# A nanobody against a bacterial four-helix bundle

An arginine, long and positively charged, sits on the helical face where this nanobody meets its target, a bacterial four-helix bundle protein. All the structures and changes in binding described here are computed, not measured.

Target sequence: MTEGNKSKPITSFKDLVIWKTGKELAADIYRITQSFPQEERFGLTDQMRRTSVSIPSNIAEGFNRKYSTDYKKFLYMALGFCGELDTQLEIALMLRLTNPAQIQKVVEKISHESGMLRKLLEKIEASIKERKGLKQKTSFEAPGASPDQT

Starting nanobody: QVQLVETGGGLVQAGGSLRLSCVASGGTISNYEIGWFRQAPGKERDFVAGIVIIIGLTYYQDSVKGRFTISRDNAKNTVYLQMNSLKPEDTAVYYCKAKHMTYLLPGGDYEVWGRGTLVTVSS

Modelled complex:
Amino acid sequence: MTEGNKSKPITSFKDLVIWKTGKELAADIYRITQSFPQEERFGLTDQMRRTSVSIPSNIAEGFNRKYSTDYKKFLYMALGFCGELDTQLEIALMLRLTNPAQIQKVVEKISHESGMLRKLLEKIEASIKERKGLKQKTSFEAPGASPDQT
Amino acid sequence: QVQLVETGGGLVQAGGSLRLSCVASGGTISNYEIGWFRQAPGKERDFVAGIVIIIGLTYYQDSVKGRFTISRDNAKNTVYLQMNSLKPEDTAVYYCKAKHMTYLLPGGDYEVWGRGTLVTVSS
């Protein structure tokens, strides 16, 4: 079986649906912002492009970190950039730089990406909490025999 | 610190082709957007084509779509602009720009420009 089977196994961040979706979001933003008028940009084009690329970039960086606490940090950053991008699209709409028909699918994709990131983060946080709970049970023993363990 | 040098400019007849090279040194360009810009005499520097290295996304000014192709060679840390079907209005000094595209790297908030390479398209 070659590396080409994207549904199984996961051997690279490029196999992750969250990464693929983030890459698609970046492409969508470059397409949307390419039509923005020069005199009305005031930097929003640059900001949206940076934000959109940061989503898949942070997913990739986190995946390459082998420790769950590091992976969590980068996934939270990617999630934060999803919120920033959603906000920037709303601002672009308010400024009439785009219209609802052009961005509706992208906004839905951001929501889907956010949902997938949240579900993954919940699993990672549950795993971390379980380890801490195990340590607490190990160090919380009968009174008078409870050594401080870390 | 990334530094950029453009090469490949010159004189060419209308309808001809040139390939520009943007060679990066002093660091990898993996977290950068590399763009080509051009400046005709007496005019502002205008965007031509760009590539977001980490995701491979390319995008073009409408006037060059179908004629120009931006590409990269990671092993040589180099970005190319293949210019086909050249027109006299493509005459300009062509500049390469590197812009850091993510918030991952400290100190990567700067833009870097090359020195430029002159392209002259004669009719």

Numbering is sequential along each chain, with no antibody scheme applied. The arginine is target Arg50, which lies against the binder's CDR3, while CDR2 gathers around target Tyr30. Each variant is made from the working design, the best so far, and compared with it.

## 1. Y59D+Y103F

Binder Tyr59 rests on target Tyr30, and binder Tyr103 on target Arg50, Ser54 and Phe81. Modeling suggests that the binder loses a great deal of affinity with these substitutions. No reliable pose emerges. Replacing a ring with a carboxylate seems harsher than removing a hydroxyl, but the two effects cannot be separated.

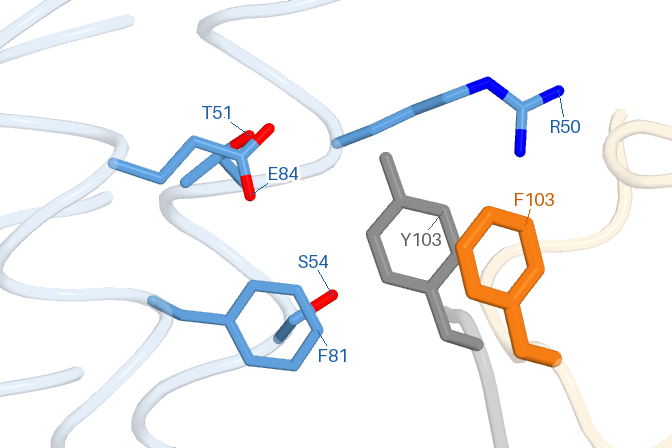
Y103F laid onto the earlier pose near target Arg50, Ser54 and Phe81, with the old side chain gray, the new one orange and target residues blue. Throughout, dashed lines are the polar contacts of just the one model drawn; only those that persist from model to model count as bonds in the text.

## 2. K99E+T102R+Y103H

Binder Lys99 forms a salt bridge with target Asp46, Thr102 lies against target Ser57, and Tyr103 against target Arg50, Ser54 and Phe81. The prediction is a loss in affinity, with the binder's placement uncertain. One suspect is Glu99, which would face the target aspartate with a like charge.

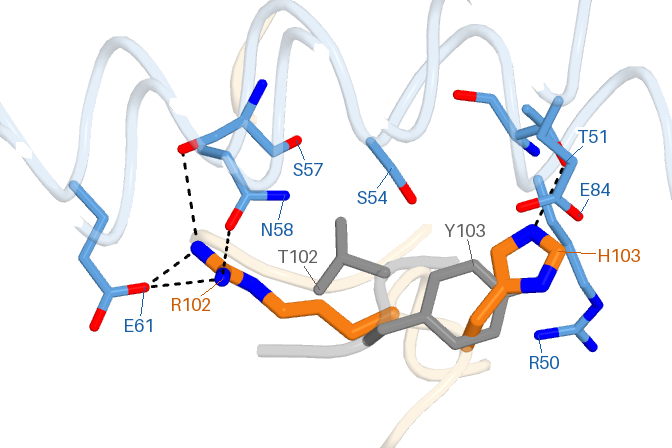
Y103H and T102R among target Arg50, Ser54, Ser57 and Glu61.

## 3. L57K

Binder Leu57 nestles against target Ala27 and Tyr30. The mutant should bind much less avidly than the working design. The model finds no convincing pose, plausibly because this nonpolar patch cannot compensate a charged amine for losing its water.

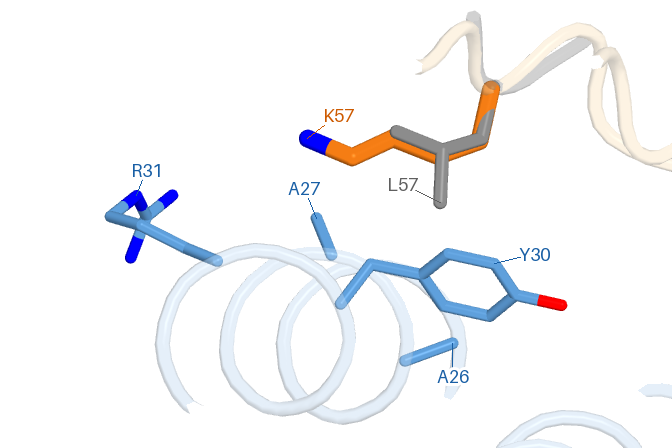
L57K laid onto the earlier pose beside target Ala27 and Tyr30.

## 4. T102R

Binder Thr102 touches target Ser57. With arginine here, the binder is predicted to outperform the working design, and it takes over that role.

Arg102 itself only grazes target Arg50. Binder Glu33, Ile55 and Leu57 pick up target Tyr30, Trp19 and Ala26, respectively, while binder Leu104 leaves target Asn58, Glu61 and Phe74. The gain may come from this resettling, since the arginine's own contacts do not explain it.

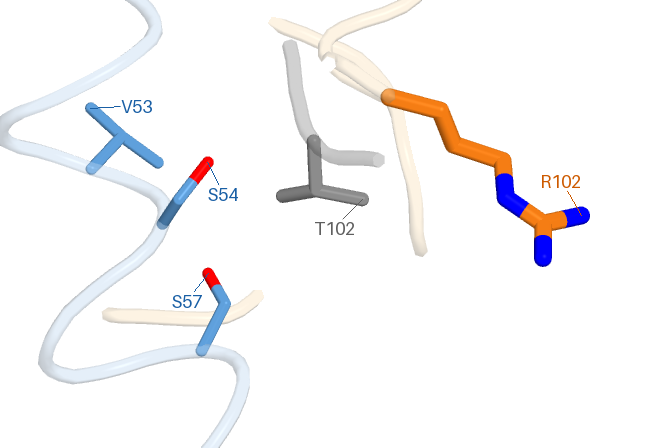
T102R near target Val53, Ser54 and Ser57.

## 5. K99A+L105P

Binder Lys99 pairs with target Asp46, though close to the like charge of target Arg50; binder Leu105 has no stable partner. The modeled interaction becomes weaker. Neither new residue holds a contact, and binder Tyr103 slips off target Arg50. The missing salt bridge is a likely cost, although the proline may contribute.

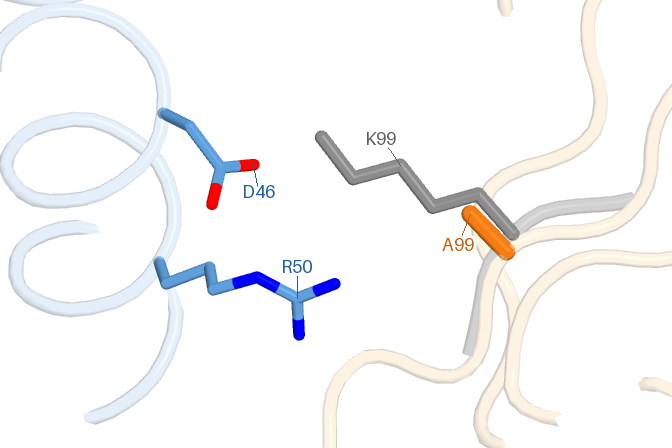
K99A beside target Asp46 and Arg50.

## 6. K99A+Y103H+L104F

Binder Lys99 bridges to target Asp46, Tyr103 leans on target Arg50 and Phe81, and Leu104 has no lasting contact. The computed effect is strongly unfavorable for binding. Ala99 cannot form the bridge, and His103 keeps target Arg50 but gives up Phe81, which binder Phe104 now touches. That new aromatic contact apparently cannot make up for the rest.

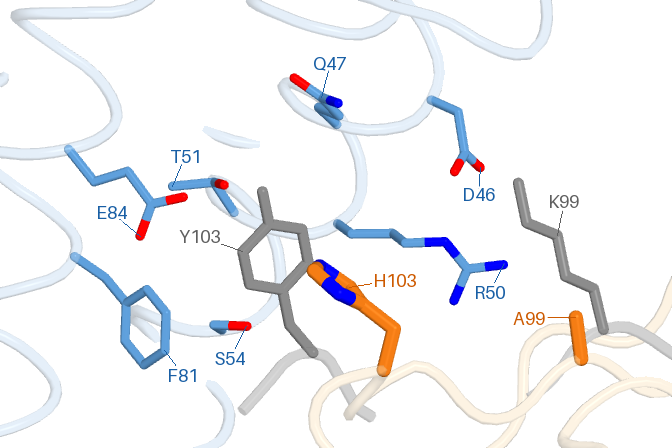
Y103H and K99A near target Asp46, Arg50 and Phe81.

## 7. K99A+H100V

Alongside the bridge from binder Lys99 to target Asp46, binder His100 makes a backbone hydrogen bond to target Arg50. Modeling suggests a steep drop in affinity and gives no trustworthy pose. Every variant lacking Lys99 has fared worse, which points to its salt bridge, though none changes the lysine alone.

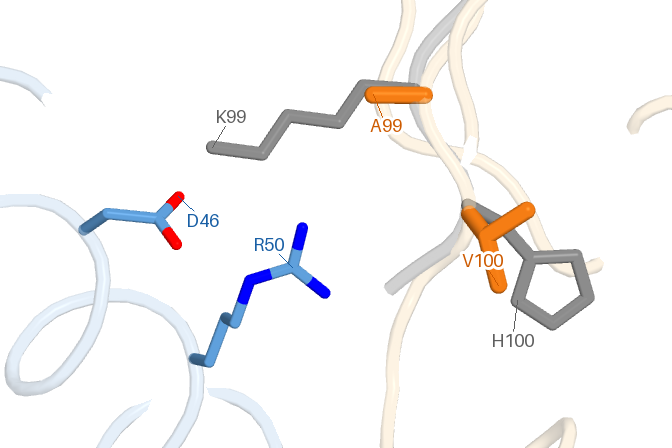
K99A and H100V laid onto the earlier pose by target Asp46 and Arg50.

## 8. L104G

Binder Leu104 has no steady hold on the target. The variant shows essentially no change in predicted affinity and is not carried forward. Glycine makes no stable contact either, so the leucine seems dispensable here.

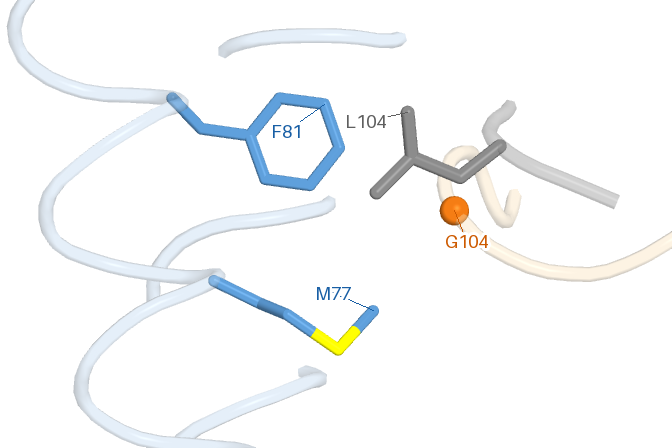
L104G near target Met77 and Phe81.

## 9. Y103R+D109G

Binder Tyr103 lies on target Arg50 and Phe81, while binder Asp109 forms a salt bridge with target Arg50 but sits near target Asp46. This mutant should bind more avidly and becomes the working design.

Arg103 keeps the tyrosine's packing and adds a salt bridge to target Glu84, a hydrogen bond to Thr51 and a backbone hydrogen bond to Ser54. Its long aliphatic stem and charged tip seem to suit this mixed surface, despite the nearby charge of target Arg50. Gly109 gives up a salt bridge but also removes a likely repulsion, so either substitution could contribute.

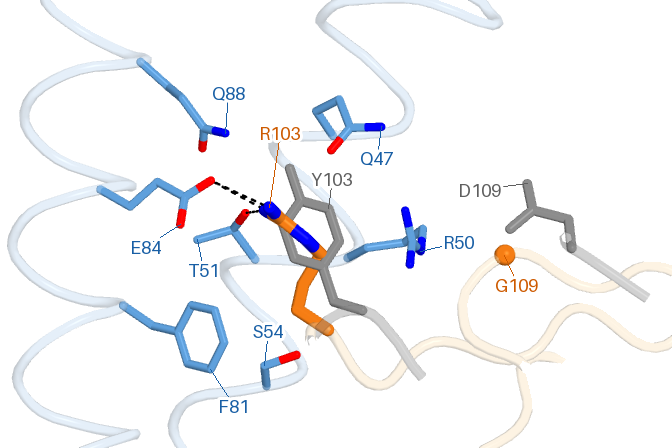
Y103R and D109G near target Arg50, Thr51, Phe81 and Glu84.

## 10. L105P+E111D

Binder Leu105 brushes target Glu61, and binder Glu111 has no regular partner. The variant is predicted to underperform the working design. Neither replacement engages the target, but binder Arg103 loses its packing on target Ser54. A shift in the loop is possible, though the contacts explain little.

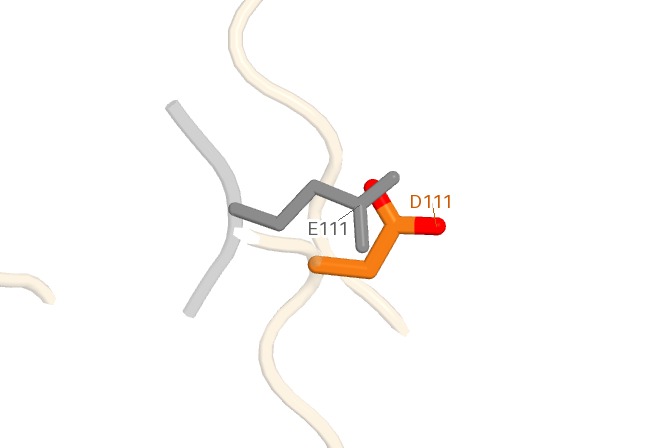
E111D, with no target residue close enough to be drawn.

## 11. H100Y+L104G+L105P

Binder His100 now only skims target Arg50, Leu104 rests on target Phe81, and Leu105 grazes target Glu61. Together, the substitutions make the modeled interaction stronger, and all three enter the working design.

Tyr100 and Gly104 touch the target only lightly, while Pro105 settles on target Met77. Binder Ile54, Lys99 and Arg102 gain target Phe13, Arg50 and Asn58, respectively, although Arg102 loses a salt bridge to target Glu61. Flexible glycine beside rigid proline may allow a better turn. That could explain why Pro105 appears in weaker variants when it follows leucine, but no single substitution can be credited.

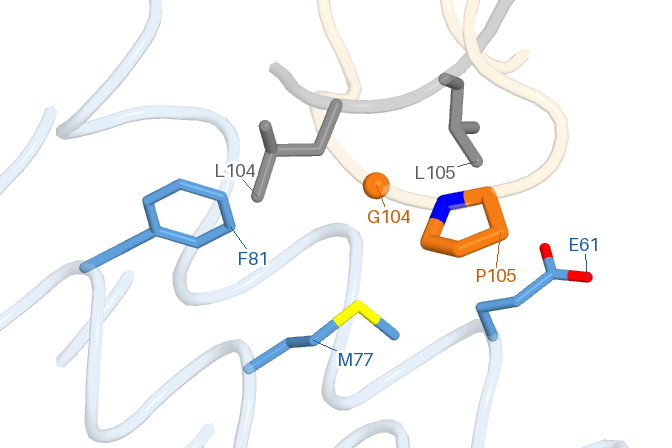
L104G and L105P near target Glu61, Met77 and Phe81.

## 12. G104F

Binder Gly104 lies lightly against target Met77 and Phe81. The computed effect of phenylalanine is highly unfavorable. The ring does pack on target Phe81, but binder Met101 loses its backbone hydrogen bond to target Ser54, Arg102 leaves target Asn58, and Ile54 leaves target Phe13. Aromatic bulk probably pushes the loop out of its fit.

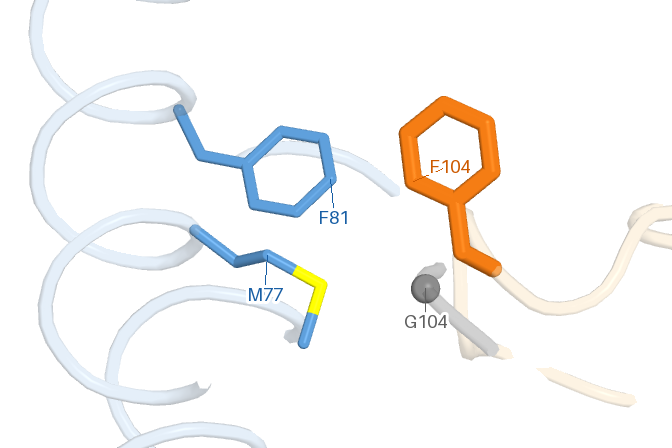
G104F beside target Met77 and Phe81.

## 13. E33D+R102G

Binder Glu33 both packs against and hydrogen-bonds to target Tyr30. Binder Arg102 runs along target Ser57, Asn58 and Glu61, with a hydrogen bond to Asn58. Modeling suggests that the binder loses affinity. The shorter Asp33 keeps only its hydrogen bond, and Gly102 abandons the arginine's contacts, so lost reach at either position may be responsible.

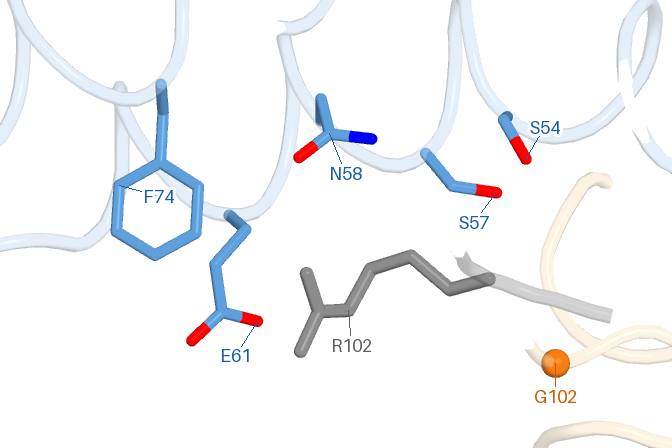
R102G near target Ser57, Asn58 and Glu61.

## 14. P106G

Binder Pro106 makes no persistent contact. Predicted affinity is about the same, and the working design stands. Gly106 is equally unengaged, and although binder Pro105 gains target Lys73 and Phe74, this brings no evident benefit.

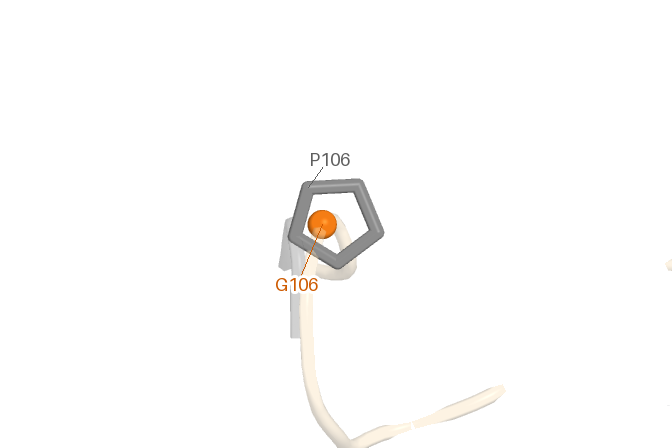
P106G, with no target residue within drawing range.

## 15. V52I+L57A+Y59W

Binder Val52, Leu57 and Tyr59 all press on target Tyr30, with Val52 also reaching target Val53 and Leu57 target Ala27. The mutant should bind far less avidly. Ile52 and Trp59 stay on the tyrosine, but the contact with target Val53 goes, and Ala57 loses both partners. The larger residues seem unable to replace that close nonpolar fit.

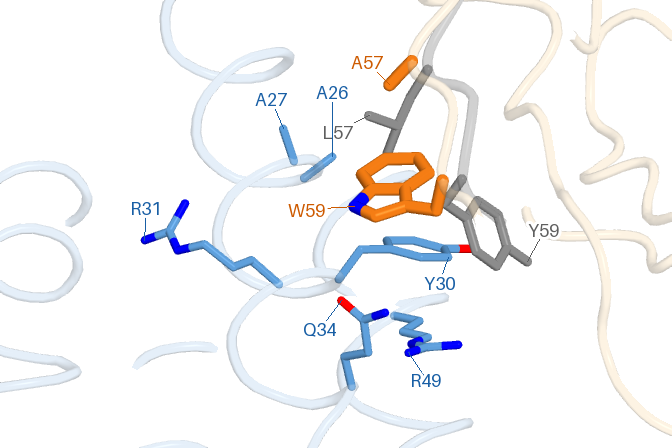
Y59W and L57A around target Ala27 and Tyr30.

## 16. L57D

Binder Leu57 covers target Ala27 and Tyr30. With aspartate, the binder is predicted to fall far behind the working design. Asp57 hardly reaches target Ala27, and neighboring contacts rearrange, with binder Val52 losing target Val53. Since lysine also fares badly, this position probably needs hydrophobic bulk rather than charge of either sign.

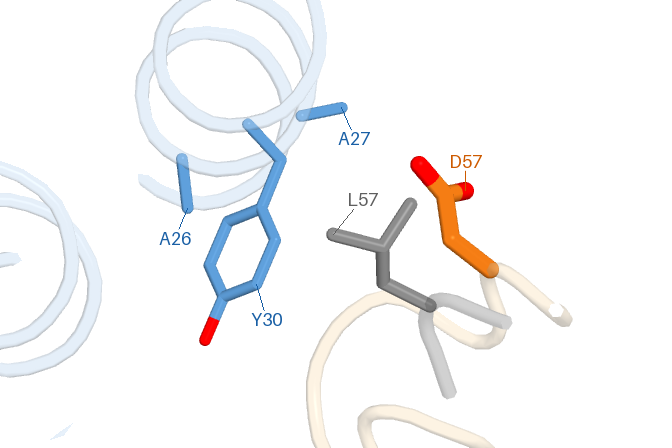
L57D beside target Ala26, Ala27 and Tyr30.

## 17. I54V+Y59G+R103Y

Binder Ile54 touches target Phe13, Tyr59 touches target Tyr30, and Arg103 ties into target Thr51, Ser54, Asn58 and Glu84. The modeled interaction becomes much weaker. Val54 moves to target Ser57, and Gly59 loses contact. Tyr103 still packs on target Arg50 and Phe81, but trades the arginine's polar network for a hydrogen bond to the backbone of target Gln47. Losses in both loops probably add up.

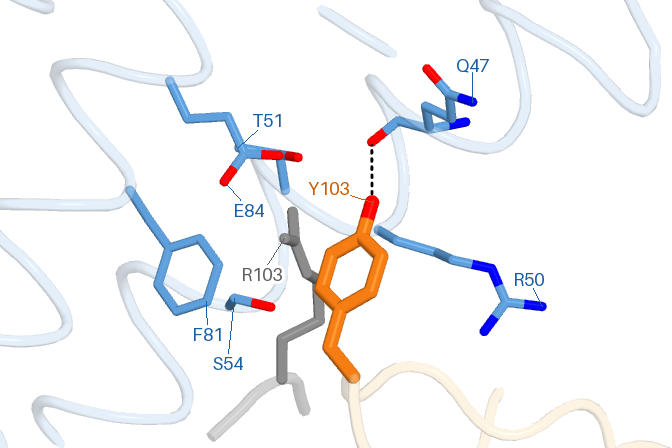
R103Y near target Gln47, Arg50, Phe81 and Glu84.

## What this target wants

The best design is variant 11, carrying H100Y+T102R+Y103R+L104G+L105P+D109G. It is predicted to bind far better than the start, with a confidently modeled interface.

Final nanobody: QVQLVETGGGLVQAGGSLRLSCVASGGTISNYEIGWFRQAPGKERDFVAGIVIIIGLTYYQDSVKGRFTISRDNAKNTVYLQMNSLKPEDTAVYYCKAKYMRRGPPGGGYEVWGRGTLVTVSS

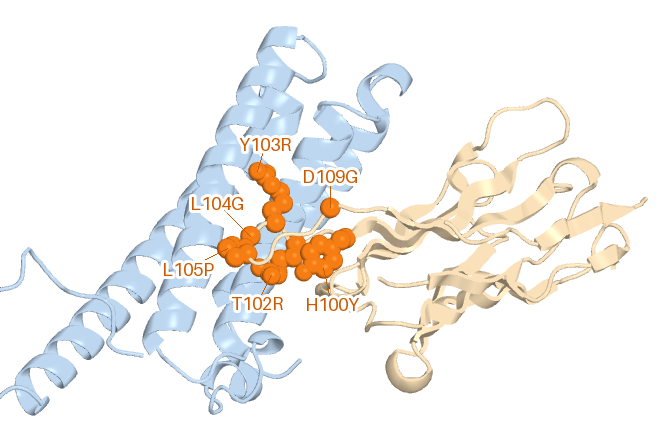
The final complex, with the target pale blue, the binder pale orange and the side chains that differ from the start shown as orange spheres.

Around target Ala27 and Tyr30, the predictions favor nonpolar packing from binder Val52, Leu57 and Tyr59, with Glu33 supplying a hydrogen bond. Binder Ile54 and Ile55 extend this surface to target Phe13 and Trp19.

Around target Arg50, they favor long, basic side chains with their own partners: binder Lys99 for target Asp46, Arg102 along target Ser57, Asn58 and Glu61, and Arg103 reaching target Glu84. Binder Met101 packs on target Arg50 and Val53, and a compact Gly104–Pro105 pair fits beside target Met77.

The predictions argue most directly against charge at binder position 57 and phenylalanine at 104. Removing Lys99 or the ring at 59 also looks costly, though that evidence comes only from combined substitutions.